Mutating a nanobody against a bacterial cold-shock protein

Target, a bacterial cold-shock protein: MPRGKVKWFNENKGFGFIEQENGEDVFVHYSVIEMEGFRTLPEGCEVEFESVSGEKGLQATKVIKL

Starting nanobody, the first working design: QVQLQESGGGLVQAGGSLRLSCAASGSSISDFVVGWYRQAPGKQRELVAVIYGSMTYFADSVKGRFTISRDNAKNTVYLQMDSLRPEDTAVYYCNAIDPDEGWVDYWGQGTQVTVSS

The two are predicted to dock like this:
């Protein structure tokens, strides 16, 4: 699975972004975050993710906090 | 500092269309993360759509019926709502987030959308 760092995430709004080394940000909706308990991603934490690519940019389909 | 003003809400029959506008003043929002949220009576506020650069996101409940766009010359973001259903009835809020200033955000006051059956 590709790896990235959390650029920003807001649990009250329910979304955020993962930055990648290649520069293109990946949109993350909270529902694709795989963890027990409260789904939140600290800024700068490392994640593994799956995403889909399309005309509307990259969207995560699965995110795992490392 | 940015101020947001929503407009374009109103009463419409099911199957109809509305276009909401989120006009910004104070500074440009062309590089901001802009989202539309809605809140129906007795329900939690929910994310409807997001635009950031060329990226767009839509909630599953509106995918294929709503589109989001922006006009940087007018400093305005639009939510085009087609094939409206009674369950789309809510107050719609615009939110703009400045990623270059610590992700500070701004909210509009909301615009009512009512879809009659």
């Amino acid at each position: 699975m590709p790896r990235g760092k959390v650029k920003w995430f807001n649990e009250n709004k329910g979304f955020g972004f993962i930055e990648q080394e290649n520069g293109e940000d990946v949109f993350v909706h909270y529902s694709v975050i795989e963890m027990e308990g409260f789904r939140t991603l600290p800024e700068g934490c490392e994640v593994e993710f799956e995403s889909v690519s399309g005309e509307k940019g990259l969207q995560a389909t699965k995110v795992i906090k490392l | 500092q940015v101020q947001l003003q929503e407009s374009g809400g109103g009463l419409v029959q099911a199957g109809g269309s509305l276009r909401l506008s989120c006009a910004a003043s104070g500074s440009s929002i062309s590089d901001f993360v802009v989202g539309w949220y809605r809140q129906a009576p007795g329900k939690q506020r929910e994310l409807v759509a997001v635009i950031y650069g060329s990226m767009t996101y839509f909630a599953d409940s509106v995918k294929g019926r709503f589109t989001i766009s922006r006009d940087n010359a007018k400093n305005t973001v639009y939510l085009q709502m087609d094939s409206l259903r009674p369950e789309d009835t809510a107050v719609y809020y615009c939110n703009a987030i400045d990623p270059d200033e610590g992700w500070v955000d701004y909210w509009g006051q909301g615009t009512q959308v009512t879809v009659s059956s």

All structures and binding effects here are computed, and only experiments could confirm them.

1. Problem: Is predicted binding diminished in the Y52E/M55G variant? Solution: Yes, greatly. In the binder's CDR2 loop, Y52 rests on target F17 and M55 on target F17 and F27. The variant cannot be placed reliably, probably because a carboxylate and a glycine cover these rings poorly.

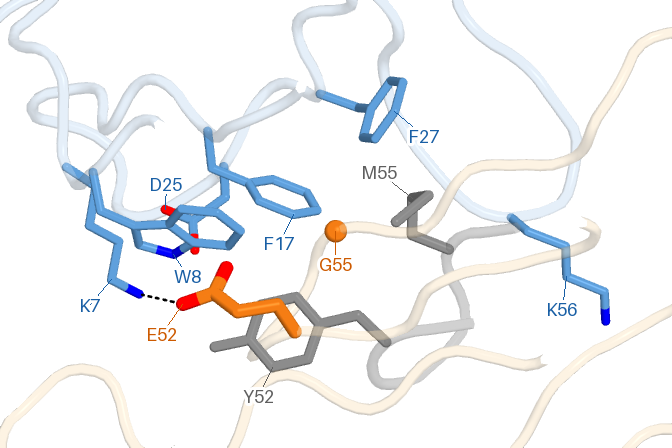
Y52E/M55G is shown with old side chains in gray, new ones in orange and target residues, including F17 and F27, in blue. The close-ups each come from a single predicted structure, whose polar contacts are dashed; some don't hold up in repeat predictions, and the text doesn't count them.

2. Problem: Rank Y57T/W103F against the working design: which is predicted to bind more strongly? Solution: The working design, by far. Binder Y57 in CDR2 spans target F27 and H29, whereas threonine reaches only H29, with a hydrogen bond. In CDR3, F103 keeps tryptophan's contacts with target K7, W8 and F17. The binder shifts, gaining polar links to target K56 but losing some packing on the aromatic residues. Either mutation could be responsible.

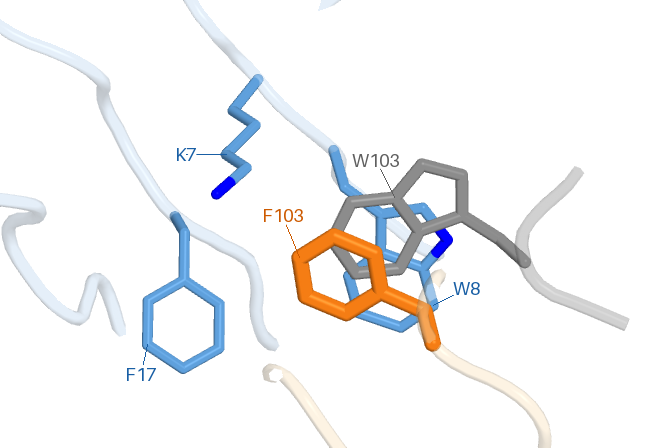
W103F is shown beside target K7, W8 and F17.

3. Problem: Classify S54G/W103F as affinity-enhancing, affinity-reducing or neutral in the prediction. Solution: Strongly affinity-reducing. Binder S54 in CDR2 only grazes target E55 and K56, while W103 lies against target K7, W8 and F17. No dependable complex emerges. The smaller ring at 103 is a suspect, though this pair cannot isolate it.

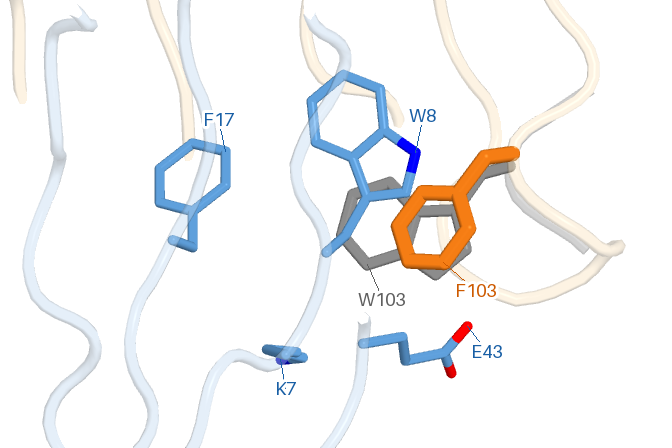
W103F is overlaid on the earlier design's pose, near target K7, W8 and F17.

4. Problem: Does T56M diminish predicted binding? Solution: No, it enhances it. The backbone of this CDR2 residue still hydrogen-bonds to target Q59 and to the backbone of target K56. Methionine adds packing against K56, as does binder F58, so covering the lysine's hydrocarbon stem plausibly explains the gain. T56M joins the working design.

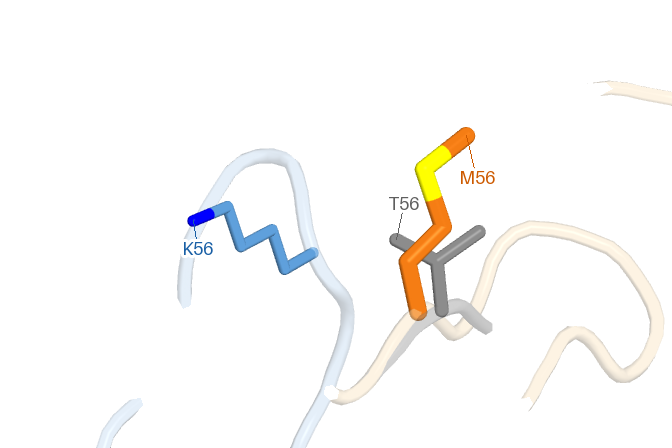
T56M is shown beside target K56.

5. Problem: Which is expected to bind more strongly, S54E/Y57N or the working design? Solution: The working design, by a wide margin. Binder Y57 lies against target F27 and H29 and hydrogen-bonds to the latter, while the variant has no trustworthy placement. Asparagine lacks the ring, and glutamate at 54 might also repel target E55.

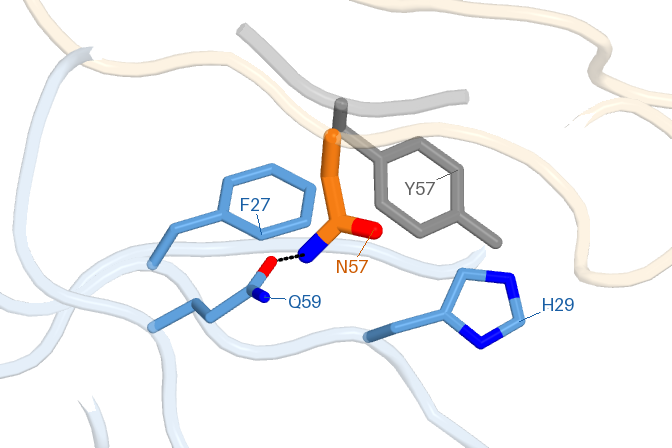
Y57N is shown with target F27, H29 and Q59.

6. Problem: Is S54G alone predicted to be affinity-enhancing, affinity-reducing or neutral? Solution: Neutral. Serine and glycine both merely brush target E55, K56 and G57, so the serine side chain seems dispensable. This points to W103F as the likely liability in variant 3, although that variant lacks T56M. The working design keeps S54.

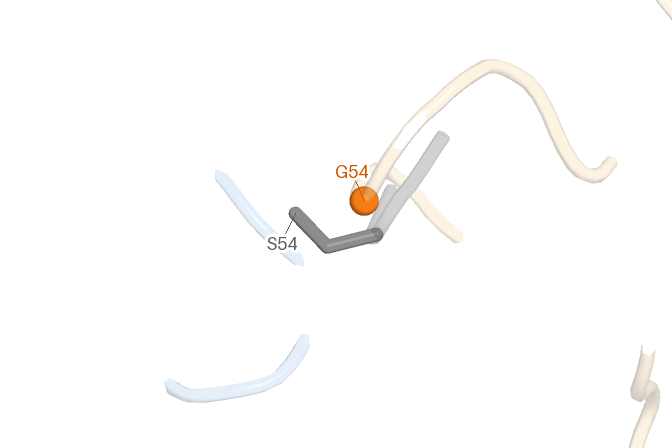
S54G is shown with no target residue near enough to draw.

7. Problem: Is modelled binding diminished in the D105E variant? Solution: Yes, sharply. Binder D105 in CDR3 forms a salt bridge with target K13, and the longer glutamate does too. The contacts do not explain the loss.

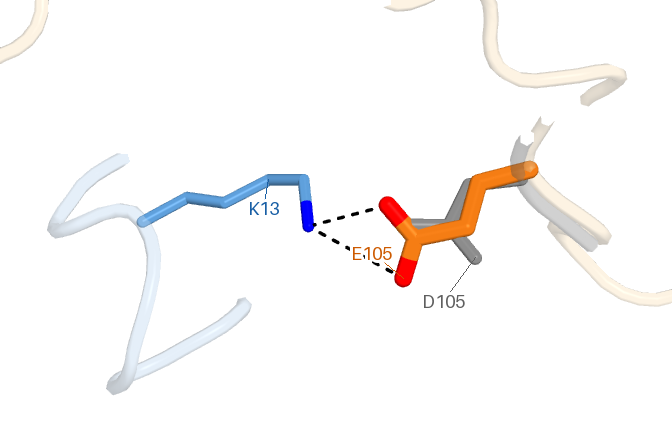
D105E is shown beside target K13.

8. Problem: Rank D105N against the working design for predicted binding. Solution: The working design is much stronger. Asparagine is about the size of aspartate but lacks the charge for a salt bridge with target K13, and no reliable complex results. Charge probably matters here, though D105E suggests it is not sufficient.

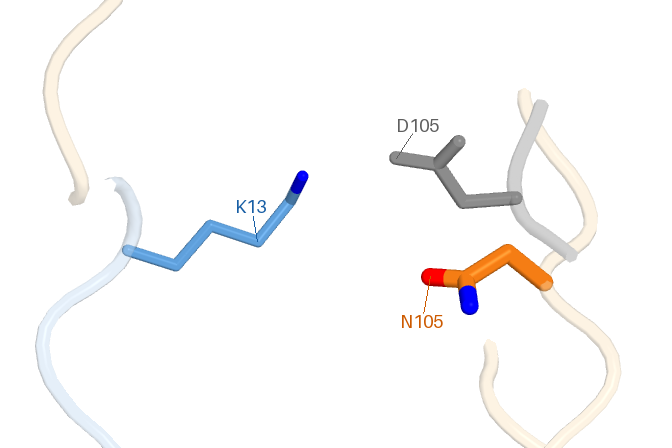
D105N is shown beside target K13.

9. Problem: Classify the computed effect of W103I on affinity. Solution: Strongly reducing. Binder W103 contacts target K7, W8 and F17, whereas the isoleucine variant finds no convincing fit. Tryptophan's broad, flat ring system probably suits these aromatic and lysine neighbours in a way that smaller side chains cannot match.

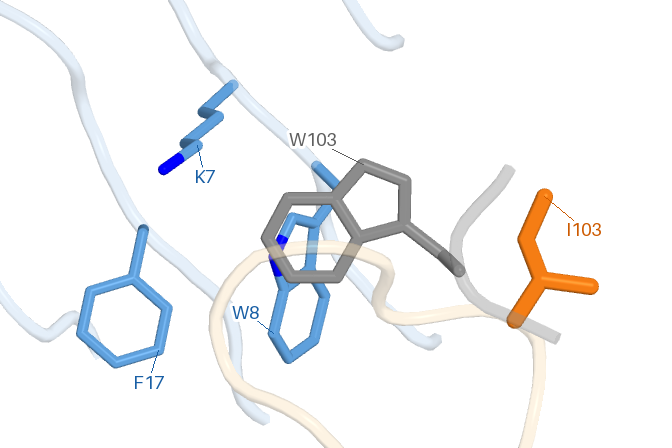
W103I is shown with target K7, W8 and F17.

10. Problem: Is predicted binding diminished in Y52L/F58L? Solution: Yes, though less severely than with W103I. In CDR2, L52 retains tyrosine's contact with target F17, but L58 loses phenylalanine's hold on target K56. That lost packing is a plausible cause, although removing the ring at 52 may contribute.

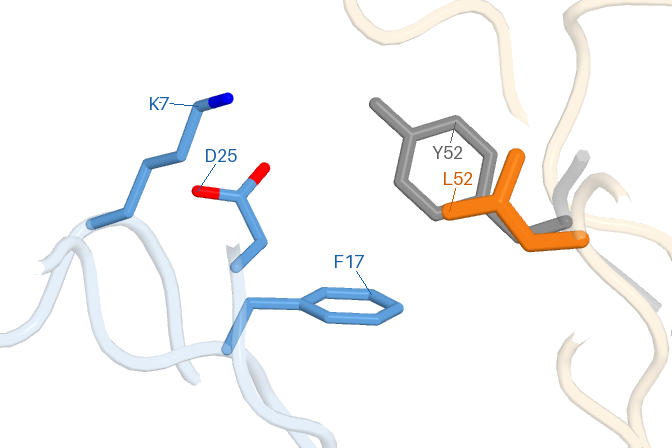
Y52L is shown with target K7, F17 and D25.

11. Problem: Which is predicted to bind more strongly, Y57K or the working design? Solution: The working design, by far. Binder Y57 offers a ring to target F27 and H29 and a hydrogen bond to H29. With lysine, the binder's placement becomes uncertain, suggesting that a flexible, charged chain suits this aromatic patch poorly.

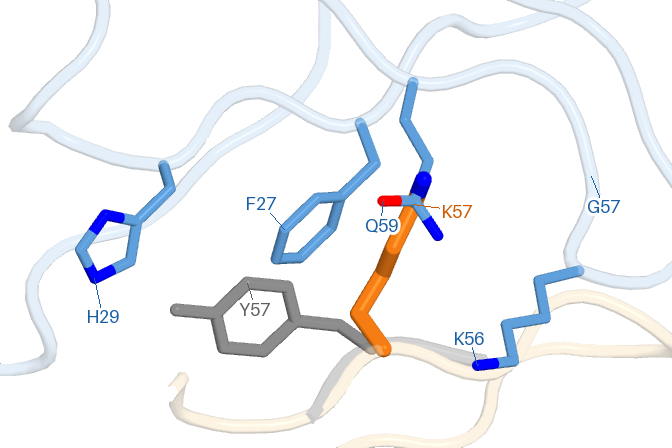
Y57K is overlaid on the earlier design's pose, near target F27 and H29.

12. Problem: Classify M55L/Y57F as affinity-enhancing, affinity-reducing or neutral in the prediction. Solution: Affinity-enhancing. Binder L55 keeps methionine's contact with target F17 and trades F27 for D25, G57 and L58. Binder F57 still lies against target F27 and H29 without tyrosine's hydrogen bond, so the ring appears to matter more than the hydroxyl. Elsewhere, binder Y52 gains a hydrogen bond to target K7, and binder W103 leaves target F17. Neither mutation can be credited alone, and both join the working design.

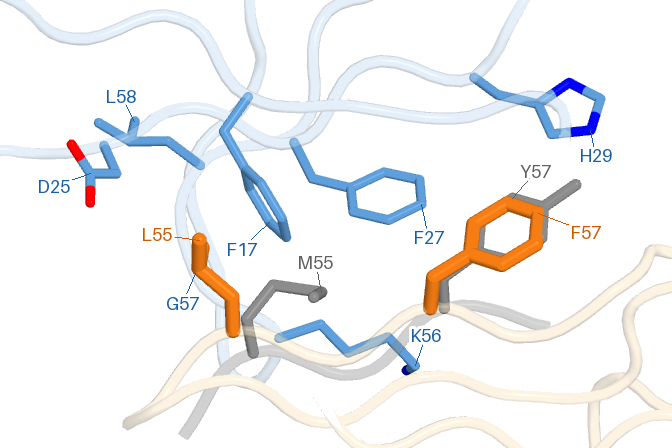
M55L/Y57F is shown among target F17, D25, F27, H29, G57 and L58.

13. Problem: Does S54D/I97W diminish expected binding? Solution: Yes, greatly. Binder I97 in CDR3 nestles against target W8 and K13, and the variant yields no dependable arrangement. Tryptophan may crowd that site, while aspartate at 54 would bring a negative charge near target E55.

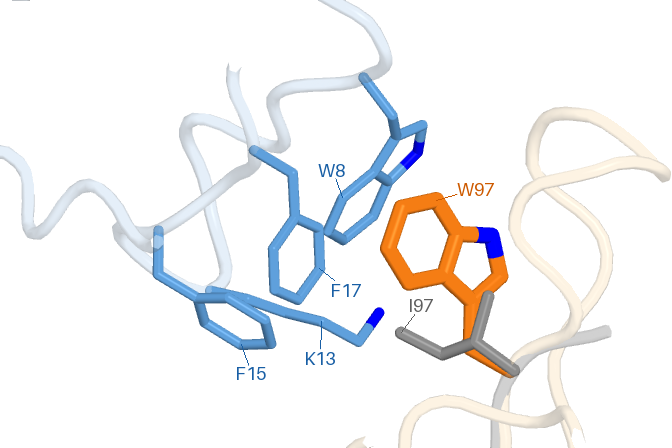
I97W is overlaid on the earlier design's pose, near target W8, K13, F15 and F17.

14. Problem: Rank I97S/D105N against the working design for modelled binding. Solution: The working design is far stronger. Binder I97 supplies nonpolar contact to target W8 and K13, and binder D105 pairs with that lysine's charge. The variant cannot be positioned with confidence. Since D105N is damaging alone, the cost of serine remains unknown.

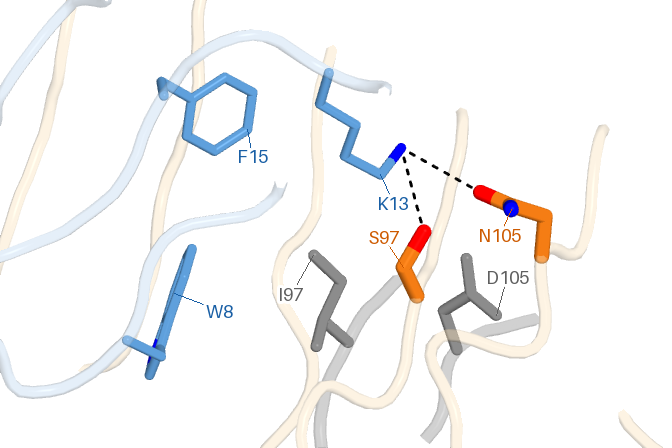
I97S/D105N is shown with target W8, K13 and F15.

15. Problem: Classify the predicted effect of L55F on affinity. Solution: Strongly reducing. Binder L55 fits among target F17, D25, G57 and L58, but phenylalanine lands on target F27 and H29 as the binder shifts. Binder V33 loses target F17, and binder L47 and V50 lose target F15, although new polar links form to target K56. The ring is probably too bulky for leucine's niche.

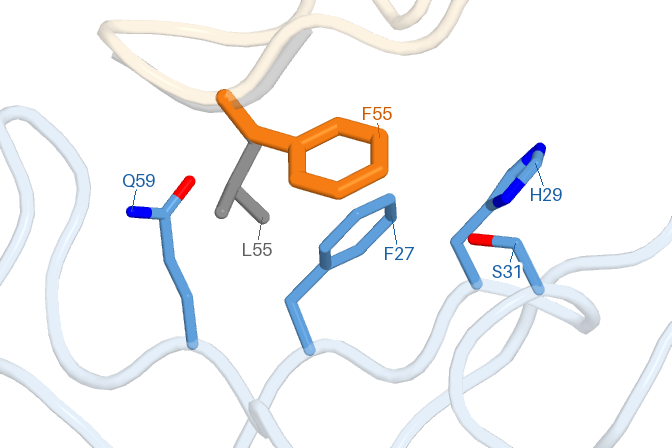
L55F is shown near target F27 and H29, with the old binder overlaid on the new pose.

16. Problem: Is computed binding diminished in L55A/M56T? Solution: Yes, steeply. Alanine gives up leucine's packing and only skims target K56 and G57. Threonine loses methionine's packing on target K56, along with the backbone hydrogen bonds to target K56 and Q59. Binder T56 makes those bonds in the starting design, so a substantial side chain at 55 may help hold this backbone in place.

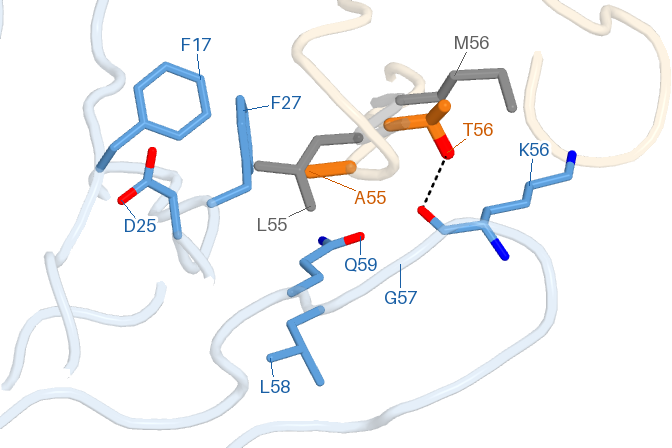
L55A/M56T is shown with target F17, D25, K56, G57, L58 and Q59.

17. Problem: Which is expected to bind more strongly, L55Y/D105R or the working design? Solution: The working design, by a large margin. The variant has no credible bound position. Tyrosine may overfill leucine's niche beside target F17, while arginine replaces the salt-bridge partner of target K13 with a like charge. Either could be enough.

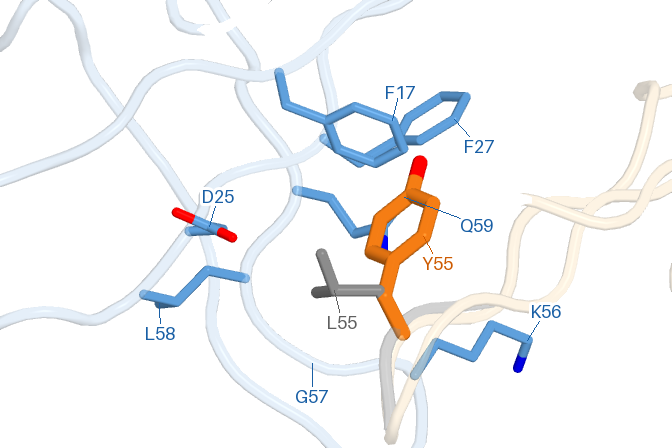
L55Y is overlaid on the earlier design's pose, near target F17, D25, G57 and L58.

The best design overall carries M55L/T56M/Y57F and is predicted to bind far better than the start, with a confidently modelled interface.

Final sequence: QVQLQESGGGLVQAGGSLRLSCAASGSSISDFVVGWYRQAPGKQRELVAVIYGSLMFFADSVKGRFTISRDNAKNTVYLQMDSLRPEDTAVYYCNAIDPDEGWVDYWGQGTQVTVSS

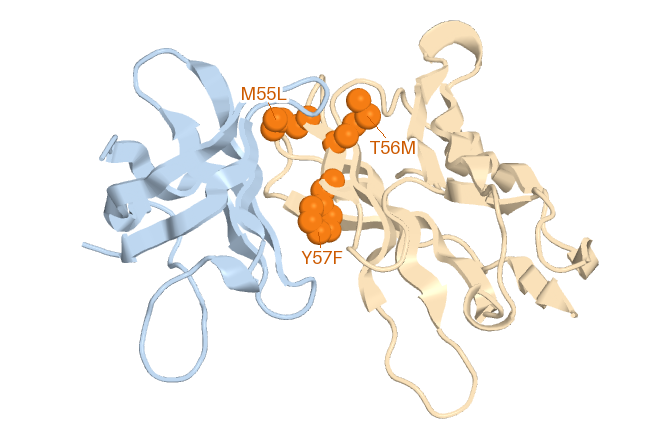
The final complex shows the target in pale blue, the binder in pale orange and the M55L/T56M/Y57F side chains as orange spheres.

The predictions favor a binder that covers the target's aromatic face with closely fitted nonpolar side chains. Binder V33, L47, V50 and Y52 together cover target F15, F17 and F27, though of these only Y52 is varied here. In CDR2, the preferred combination is a medium-sized aliphatic leucine at 55, methionine at 56 with its backbone hydrogen bonds intact, and an aromatic ring at 57, with F58 joining M56 against target K56. In CDR3, the predictions favor tryptophan at 103 against target K7 and W8, and aspartate specifically at 105 opposite target K13, which binder I97 and framework Y37 also contact.

They disfavor shrinking binder W103, or lengthening or neutralizing D105, and they disfavor an aromatic ring at 55 or lysine at 57. Very small residues at 55, small polar ones at 57, acids at 54, leucines at 52 and 58, and replacements for I97 also fare poorly, but only paired mutations support those warnings.